Fitting a Nanobody to a Bacterial DUF1841 Protein

A surface that mixes hydrocarbon with polar groups poses a chemical problem: a binder must cover the oily parts without stranding charges or hydrogen-bonding groups away from water. The target here, a bacterial DUF1841 family protein, offers such a surface. Its helices present leucine, isoleucine and methionine among glutamates and amides, alongside a loop containing prolines. The binder is a nanobody with three variable loops, CDR1 to CDR3.

Target sequence: MKKYDPHTAPVPEDWNLLDEAERIELIKRYHKKARVKLPNATLHAGIHTGVENQIAMGDETPVARTIERLLDEGLDRHDALHAVGAALAHHIHAIMANPETAPGEDAYYQELEALTARKWRES

Starting binder: QVQLVESGGGLVQPGGSLRLSCAASGFFFDFSILNWYRQVPGQGLEWVTSINFDGGTKYADSVKGRFTVSRDNPKSTVSLQMNSLKPEDTGVYYCMAIDFLSPEFHHWGQGTQVTVSS

Co-folded model of the target and the binder:
Amino acid sequence: MKKYDPHTAPVPEDWNLLDEAERIELIKRYHKKARVKLPNATLHAGIHTGVENQIAMGDETPVARTIERLLDEGLDRHDALHAVGAALAHHIHAIMANPETAPGEDAYYQELEALTARKWRES
Amino acid sequence: QVQLVESGGGLVQPGGSLRLSCAASGFFFDFSILNWYRQVPGQGLEWVTSINFDGGTKYADSVKGRFTVSRDNPKSTVSLQMNSLKPEDTGVYYCMAIDFLSPEFHHWGQGTQVTVSS
């Protein structure tokens, strides 16, 4: 896989052949070429990679069906990835801020179930 | 297969020191949050410390100033230097990784015994 475009789901077999450093670098190159300025490009790429990994696992997580639902509600794929990515980032920040009382992954998955295209556009 | 293997536990006198190590494999260690937990006799599982993928650390109040967590990403290891040990620190110490690149967010080790006794 030579190039990443968030608007088109990567083929899982091609994506799975990359190591995580390669996946992160492809995502960083996309955002650089698209001239998107990010305050923490590496963290953004890591979160984006996590969401794409979860999609590639199919029904092992609720992520793929959440993306599919958001597309059906009218988001393009890149916006849907950012909506899920925001929920993941929120979960990660909660863990980092209060590790003693950090929520489990069920809290992240519940936040995904509550996502809608309408809420994302209004945010 | 994900593995976390703790080592370095043992018997030590009050005021002594131990260094625990946790060797990790089977997941992307560099973008994980590493944690130490302990099971103290007669108490539930207690969070001890965390080290984030950016190197930031947090400690339980009961261990601040005595314990130091560190990570070595090239070696996929997290370590816990425990100084000025007290009998209250006795317990089974578990390494735990939060791997947000995986659907199984939490990976646990099997633990290593630390005993602080005269």
């Amino acid at each position: 896989m030579k190039k990443y475009d968030p608007h088109t789901a990567p083929v899982p077999e091609d994506w799975n052949l990359l190591d995580e450093a390669e996946r992160i670098e492809l995502i960083k190159r996309y955002h650089k070429k698209a001239r998107v300025k990010l305050p923490n490009a590496t963290l953004h790429a890591g979160i984006h990679t996590g969401v794409e990994n979860q999609i590639a696992m199919g029904d092992e997580t609720p992520v793929a069906r959440t993306i599919e639902r958001l597309l059906d509600e009218g988001l393009d794929r890149h916006d849907a990835l950012h909506a899920v990515g925001a929920a993941l980032a929120h979960h990660i920040h909660a863990i980092m801020a209060n590790p003693e009382t950090a929520p489990g992954e069920d809290a992240y998955y519940q936040e995904l179930e509550a996502l809608t295209a309408r809420k994302w556009r209004e945010s | 297969q994900v593995q976390l293997v703790e080592s370095g536990g043992g018997l030590v006198q009050p005021g002594g020191s131990l260094r625990l190590s946790c060797a990790a494999s089977g997941f992307f260690f560099d973008f994980s949050i590493l944690n130490w937990y302990r099971q103290v006799p007669g108490q539930g599982l207690e969070w001890v410390t965390s080290i984030n993928f950016d190197g930031g650390t947090k400690y339980a109040d009961s261990v601040k100033g005595r314990f130091t967590v560190s990570r070595d990403n090239p070696k996929s290891t997290v370590s816990l230097q425990m100084n000025s040990l007290k009998p209250e620190d006795t317990g089974v110490y578990y390494c735990m990784a939060i791997d947000f690149l995986s659907p199984e967010f939490h990976h646990w080790g099997q633990g290593t015994q630390v005993t602080v006794s005269s």

All structures here are modeled, and every effect on binding is a prediction, not a measurement. Residues are numbered sequentially along each chain, without an antibody numbering scheme. Each design makes swaps in the incumbent, the best binder so far, and is compared with it.

1. Leu101Ile/Phe105Thr in the binder is expected to lower affinity sharply. In the incumbent's CDR3, Leu101 rests on target Glu20 and Thr49, and Phe105 on target His91 and Glu105. The variant has no reliable docking position. Isoleucine moves a branch next to the backbone, while threonine replaces a broad ring with a small polar group; either could spoil the fit.

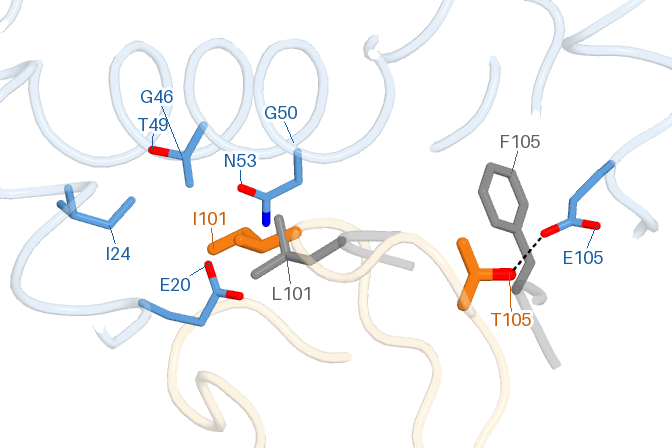
Leu101Ile/Phe105Thr near target Glu20, Thr49 and Glu105, with old side chains gray, new ones orange and target residues blue. These views use one predicted model apiece and draw its polar contacts as dashes; only those that persist from model to model count as bonds in the text.

2. The Ile98Leu/Phe100Leu variant is predicted to be a much weaker binder than the incumbent. Binder Ile98 touches target Ile95, and its CDR3 neighbor Phe100 lies against target Gly46, Leu88 and Ile92. No convincing complex emerges after the swaps. Both keep hydrocarbon character, which suggests that size and shape matter here too.

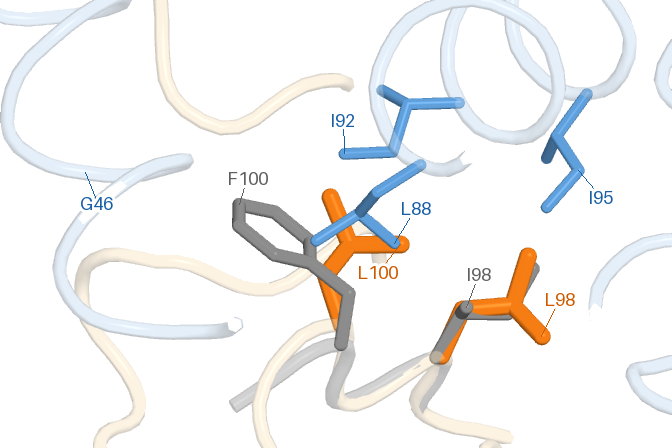
Ile98Leu/Phe100Leu, laid onto the earlier design's pose, near target Gly46, Leu88, Ile92 and Ile95.

3. For Phe100Tyr/Leu101Met, the computed change in binding is a large decrease. The new contacts are uncertain. Tyrosine would bring a hydroxyl toward nonpolar target Leu88 and Ile92, and methionine would put a more flexible chain beside target Glu20 and Thr49. Either cost is plausible.

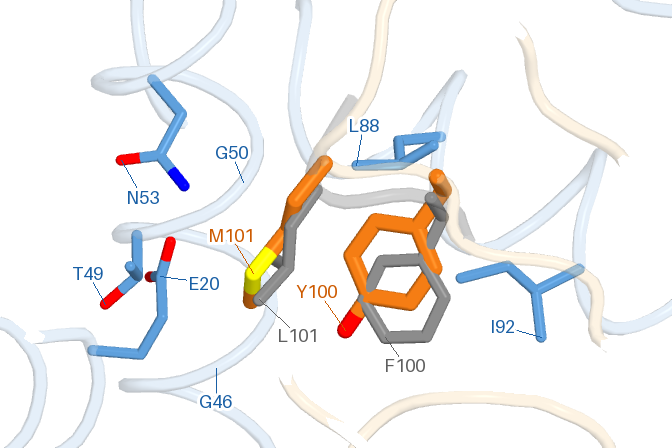
Phe100Tyr/Leu101Met near target Glu20, Thr49, Leu88 and Ile92.

4. In the Phe31Tyr/Phe105Gln variant, predicted recognition of the target is far poorer. Binder Phe31, in CDR1, covers target Ile24, Thr42 and Gly46, while binder Phe105 meets target His91 and Glu105. The variant cannot be placed with confidence. Both swaps add polar groups, which may lose water on binding without finding new partners.

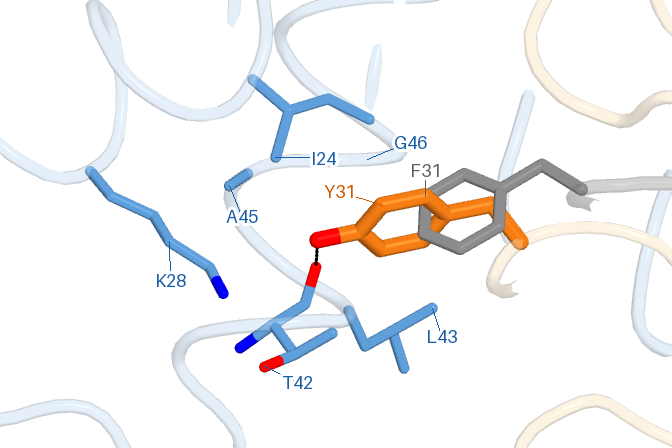
Phe31Tyr beside target Ile24, Thr42, Leu43 and Gly46.

5. Lys58His/Pro103Gly is expected to raise affinity, and this design becomes the incumbent. In CDR2, Lys58 touched target Ala97 and Pro99; histidine keeps only the proline contact. In CDR3, Pro103 leaned on target Met57, whereas glycine merely grazes Gln54 and Met57. Binder Asn52 gains a hydrogen bond to the backbone of target Met96. Since direct packing shrinks, the benefit may come from a freer CDR3 backbone or from setting a ring against the target's proline.

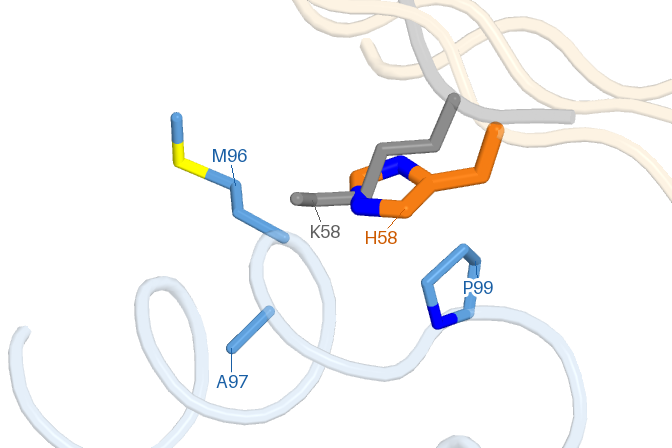
Lys58His beside target Met96, Ala97 and Pro99.

6. The Phe53Tyr/Phe100Leu variant is modeled as a far weaker binder. Phe53, in CDR2, nestles among target Leu43, Ile92 and Met96, and binder Phe100 now rests on target Ile92 and Ile95. The variant finds no dependable orientation. A hydroxyl seems ill suited to this oily patch, but Phe100Leu also appears in design 2 and could account for the loss alone.

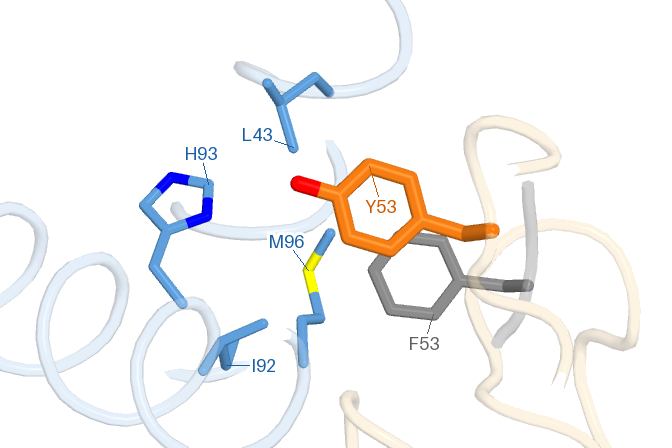
Phe53Tyr near target Leu43, Ile92, His93 and Met96.

7. With Ile33Pro/His58Pro, the expected change in binding is a steep decrease. Ile33, in CDR1, lay against target Ile95 and Met96, and binder His58 against target Pro99; neither new proline keeps a lasting contact. The nanobody shifts, and its framework residues Tyr37 and Leu45 form hydrogen bonds to target Met96 and Glu100, respectively. These replace contacts made by binder Trp47, Ser50 and Asn52. Proline lacks a backbone NH and may distort the strands supporting the loops.

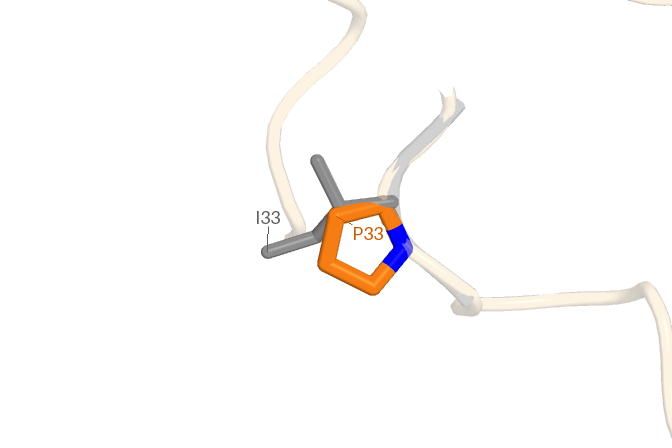
Ile33Pro, with the old binder laid onto the new pose and no target residue near enough to draw.

8. In the Phe28Glu/Phe100Met variant, modeled recognition is much poorer. Phe28, in CDR1, sits on target Glu20 and Ile24, and no trustworthy complex remains after the swaps. Glutamate would put one negative charge near another, while methionine at binder position 100 gives up the flat ring facing target Ile92 and Ile95.

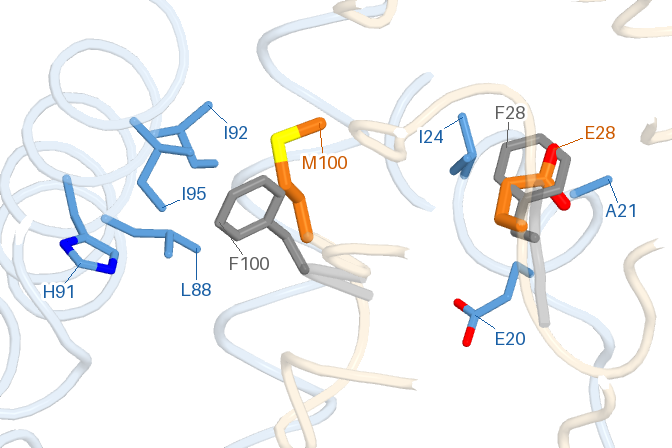
Phe28Glu/Phe100Met near target Glu20, Ile24, Ile92 and Ile95.

9. Ser50Phe/Phe105Tyr is expected to reduce affinity greatly. Binder Ser50, in CDR2, fits against target Pro99, and binder Phe105 against target His91, Glu105 and Tyr108. The variant's placement is unresolved. Phenylalanine may be too bulky for the serine's space, or the tyrosine hydroxyl may lack a partner.

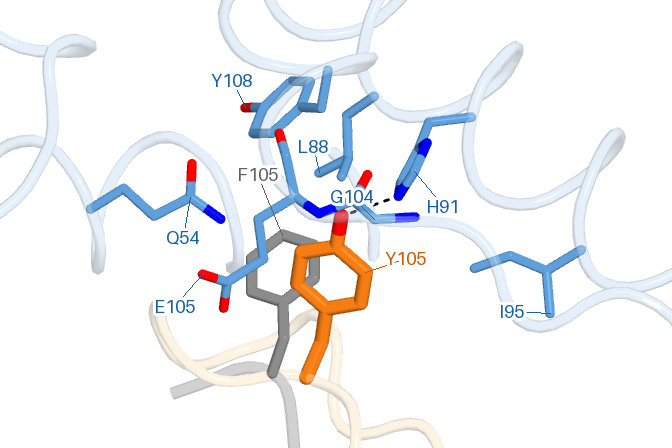
Phe105Tyr among target Leu88, His91, Glu105 and Tyr108.

10. The Asp54Asn/Phe100Leu variant is predicted to bind far more weakly than the incumbent. Asp54, in CDR2, only brushes target Met96, and asparagine removes its charge with little change in size. Again no credible complex forms. Losing the binder's Phe100 ring from target Ile92 and Ile95 is the likelier cause, since this swap accompanies large losses with three different partners, though it is not tested alone.

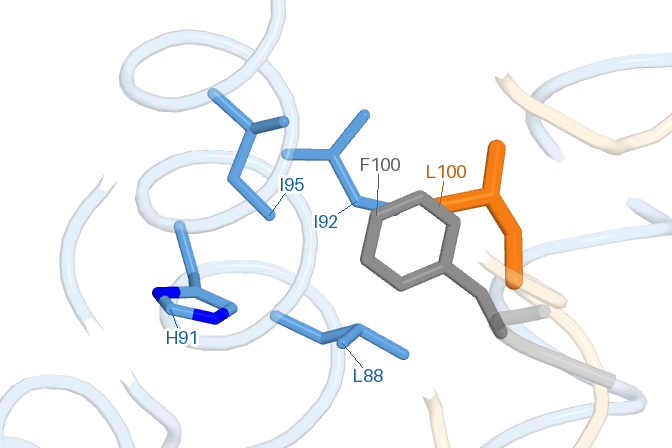
Phe100Leu near target Leu88, His91, Ile92 and Ile95.

11. For Ser50Asp/Leu101Tyr, the predicted change in binding is a large decrease. Binder Tyr101 keeps leucine's contacts with target Glu20, Gly46 and Thr49, reaches Gly50, and hydrogen-bonds to the Gly46 backbone. However, the bond from its own backbone to target Asn53 disappears. Binder Asp50 lets go of target Pro99, Asn52 loses its bond to target Met96, and Phe105 leaves target His91. A charge beside the proline, or a bulkier residue displacing CDR3, may outweigh the local gains.

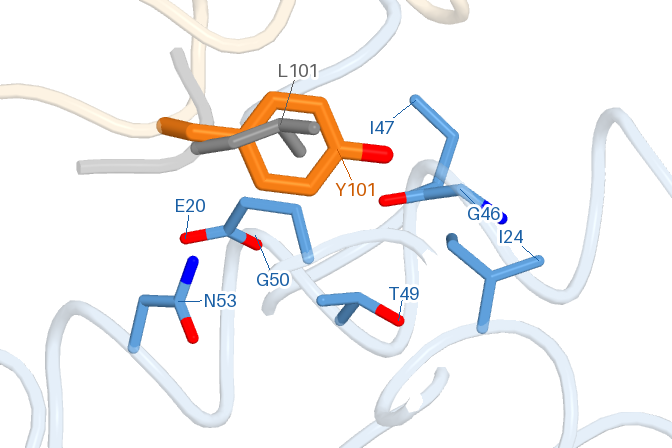
Leu101Tyr near target Glu20, Gly46, Thr49, Gly50 and Asn53.

12. In the Ser102Gly/Glu104Lys variant, predicted recognition is better, and it takes over as incumbent. Neither original CDR3 residue held a persistent contact. Now the backbone of Gly102 hydrogen-bonds to target Gln54, and Lys104 lies against target Glu105. Binder His106 touches target Gly104 and bonds to the backbone of target Pro103, although the bond from binder Asn52 to target Met96 is lost. Glycine may let the loop approach more closely, and a positive charge should suit the neighboring glutamate.

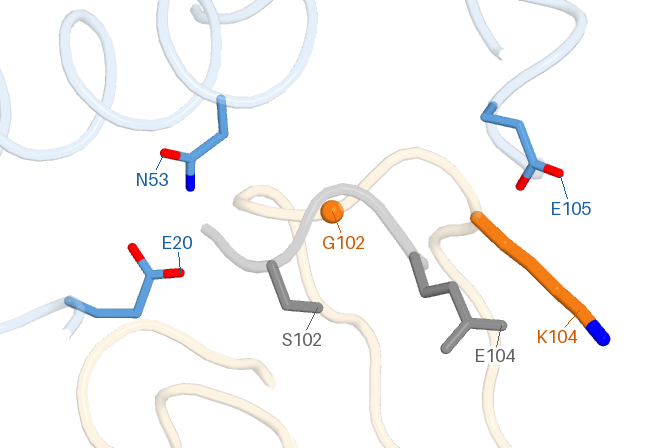
Ser102Gly/Glu104Lys near target Glu20, Asn53 and Glu105.

13. Ile33Glu/Leu101Ile is expected to lower affinity severely. The model gives no settled complex. Glutamate would place a charge where binder Ile33 met nonpolar target Ile95 and Met96. Isoleucine, as in design 1, may fit poorly against target Glu20 and Thr49 or disturb the backbone bond to target Asn53.

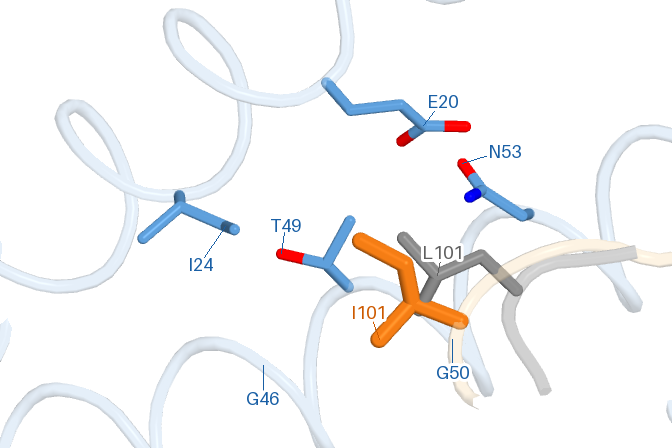
Leu101Ile near target Glu20, Thr49 and Asn53.

14. The Phe53Trp/Phe105Trp variant is about equal to the incumbent in predicted binding and is not carried forward. Binder Trp53 retains target Leu43 and Met96 but loses Ile92. Binder Trp105 keeps phenylalanine's contacts with target Leu88, His91, Glu105 and Tyr108, including the backbone bond to Glu105, and adds Ile95 and Gly104. Meanwhile, binder Phe31, Ile98 and Lys104 lose hold of target Ile92, Ile95 and Glu105, respectively. The larger rings seem to fit, but at their neighbors' expense.

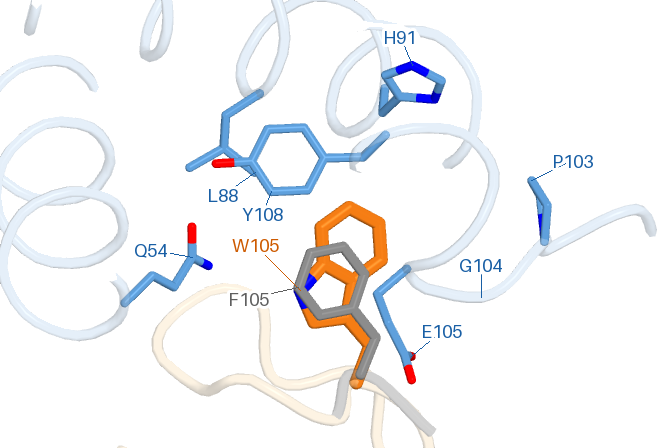
Phe105Trp among target Leu88, His91, Gly104, Glu105 and Tyr108.

15. For Phe31Leu/Ser32Gly, the computed change in binding is an increase, making this the new incumbent. Binder Phe31 touched target Leu43, Gly46 and Ile92; leucine settles on Thr42 and Leu43. Position 32 has no stable contact before or after. Binder Phe100 gains target Leu88, Leu101 gains target Gly46, and Asn52 recovers its bond to target Met96. In exchange, binder Ile33 leaves target Met96, Phe100 leaves target Ile95, and His106 loses a bond to target Ala102. A slimmer, more flexible CDR1 may give CDR3 room to seat itself.

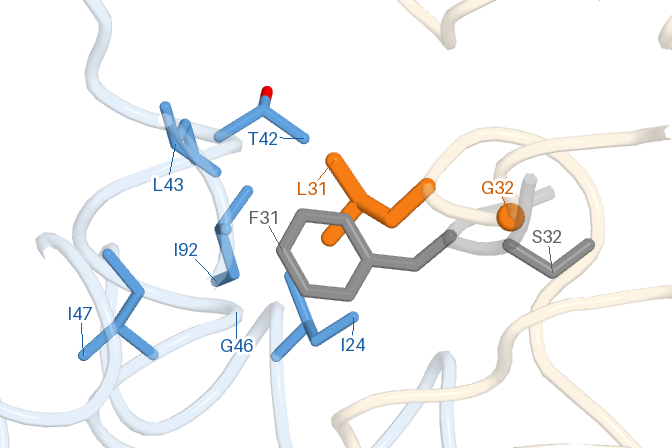
Phe31Leu/Ser32Gly near target Thr42, Leu43, Gly46 and Ile92.

16. In the His58Lys/Lys104Glu variant, which restores two starting residues, predicted recognition is poorer. Binder Lys58 regains target Ala97 alongside Pro99, but binder Glu104 no longer engages target Glu105, plausibly through repulsion. Binder Asp99 comes close to the like-charged target Glu20, and the bonds from binder Asn52 to target Met96 and from binder Phe100 to target Gln54 vanish. At least one of His58 and Lys104 therefore appears useful.

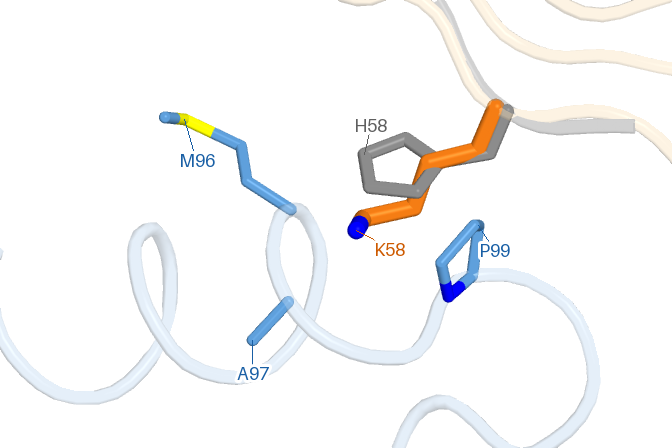
His58Lys beside target Met96, Ala97 and Pro99.

17. Leu31Phe/Ile33Trp is expected to cut affinity substantially. Binder Phe31 adds target Gly46 to leucine's contacts with Thr42 and Leu43, while binder Trp33 trades target Ile95 for Ile92 and Met96. In CDR2, Ser50 separates from target Pro99, and Asn52 loses both its packing and its bond with target Met96. Earlier incumbents carried Phe31, so the tryptophan is the stronger suspect, perhaps wedging CDR2 away.

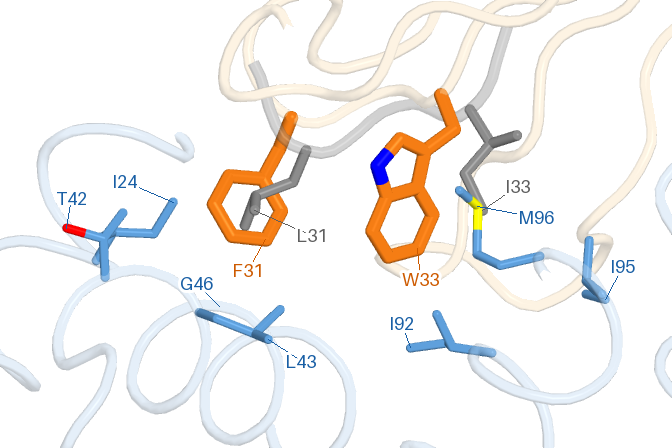
Leu31Phe/Ile33Trp near target Thr42, Leu43, Ile92, Ile95 and Met96.

18. The Phe28Ile/Phe100Trp variant is predicted to bind about as well as the incumbent, which stays. Binder Ile28 keeps target Glu20 and Ala21 but loses Ile24. Binder Trp100 preserves the contacts with target Ile47, Leu88 and Ile92 and the backbone bond to Gln54, and extends to Leu43 and Gly46. Binder Leu31 and Leu101 are dislodged from those last two residues, respectively, and binder Asp99 nears target Glu20. This site seems to accept a larger aromatic ring, with gains and losses roughly balanced.

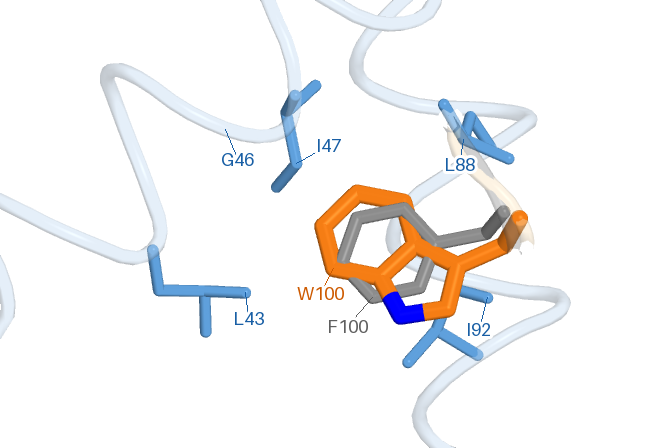
Phe100Trp among target Leu43, Gly46, Ile47, Leu88 and Ile92.

The best binder overall is design 15, which carries Phe31Leu/Ser32Gly/Lys58His/Ser102Gly/Pro103Gly/Glu104Lys. Its interface is modeled with confidence, and it is predicted to bind far better than the starting nanobody.

Final binder: QVQLVESGGGLVQPGGSLRLSCAASGFFFDLGILNWYRQVPGQGLEWVTSINFDGGTHYADSVKGRFTVSRDNPKSTVSLQMNSLKPEDTGVYYCMAIDFLGGKFHHWGQGTQVTVSS

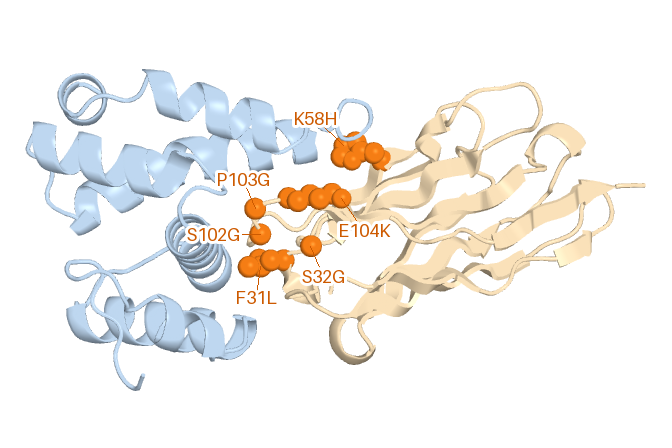
The final complex, with the target pale blue, the binder pale orange and side chains that differ from the start as orange spheres.

Because the swaps come in pairs, preferences at single positions remain inferences. The predictions favor aromatic rings without hydroxyls at binder positions 53, 100 and 105, covering target Leu43, Ile47, Leu88, Ile92, Met96 and Tyr108. Phenylalanine serves, and tryptophan brings no evident gain. Around these, they favor medium-sized hydrocarbon side chains: Leu31 on target Thr42 and Leu43, Ile33 and Ile98 on target Ile95, and Leu101 on target Gly46, Thr49 and Gly50. Binder position 28 appears to suit a nonpolar residue, and Ser50 and His58 suit target Pro99.

The predictions also favor glycine at binder positions 32, 102 and 103, in a design whose CDR3 backbone hydrogen-bonds to target Asn53, Gln54, Glu105 and Tyr109, with binder Lys104 beside target Glu105. They argue against acidic residues at binder positions 28, 33, 50 and 104, proline at 33 or 58, large rings at 33 or 50, and replacing the ring at 100 or 105 with a smaller, nonaromatic side chain.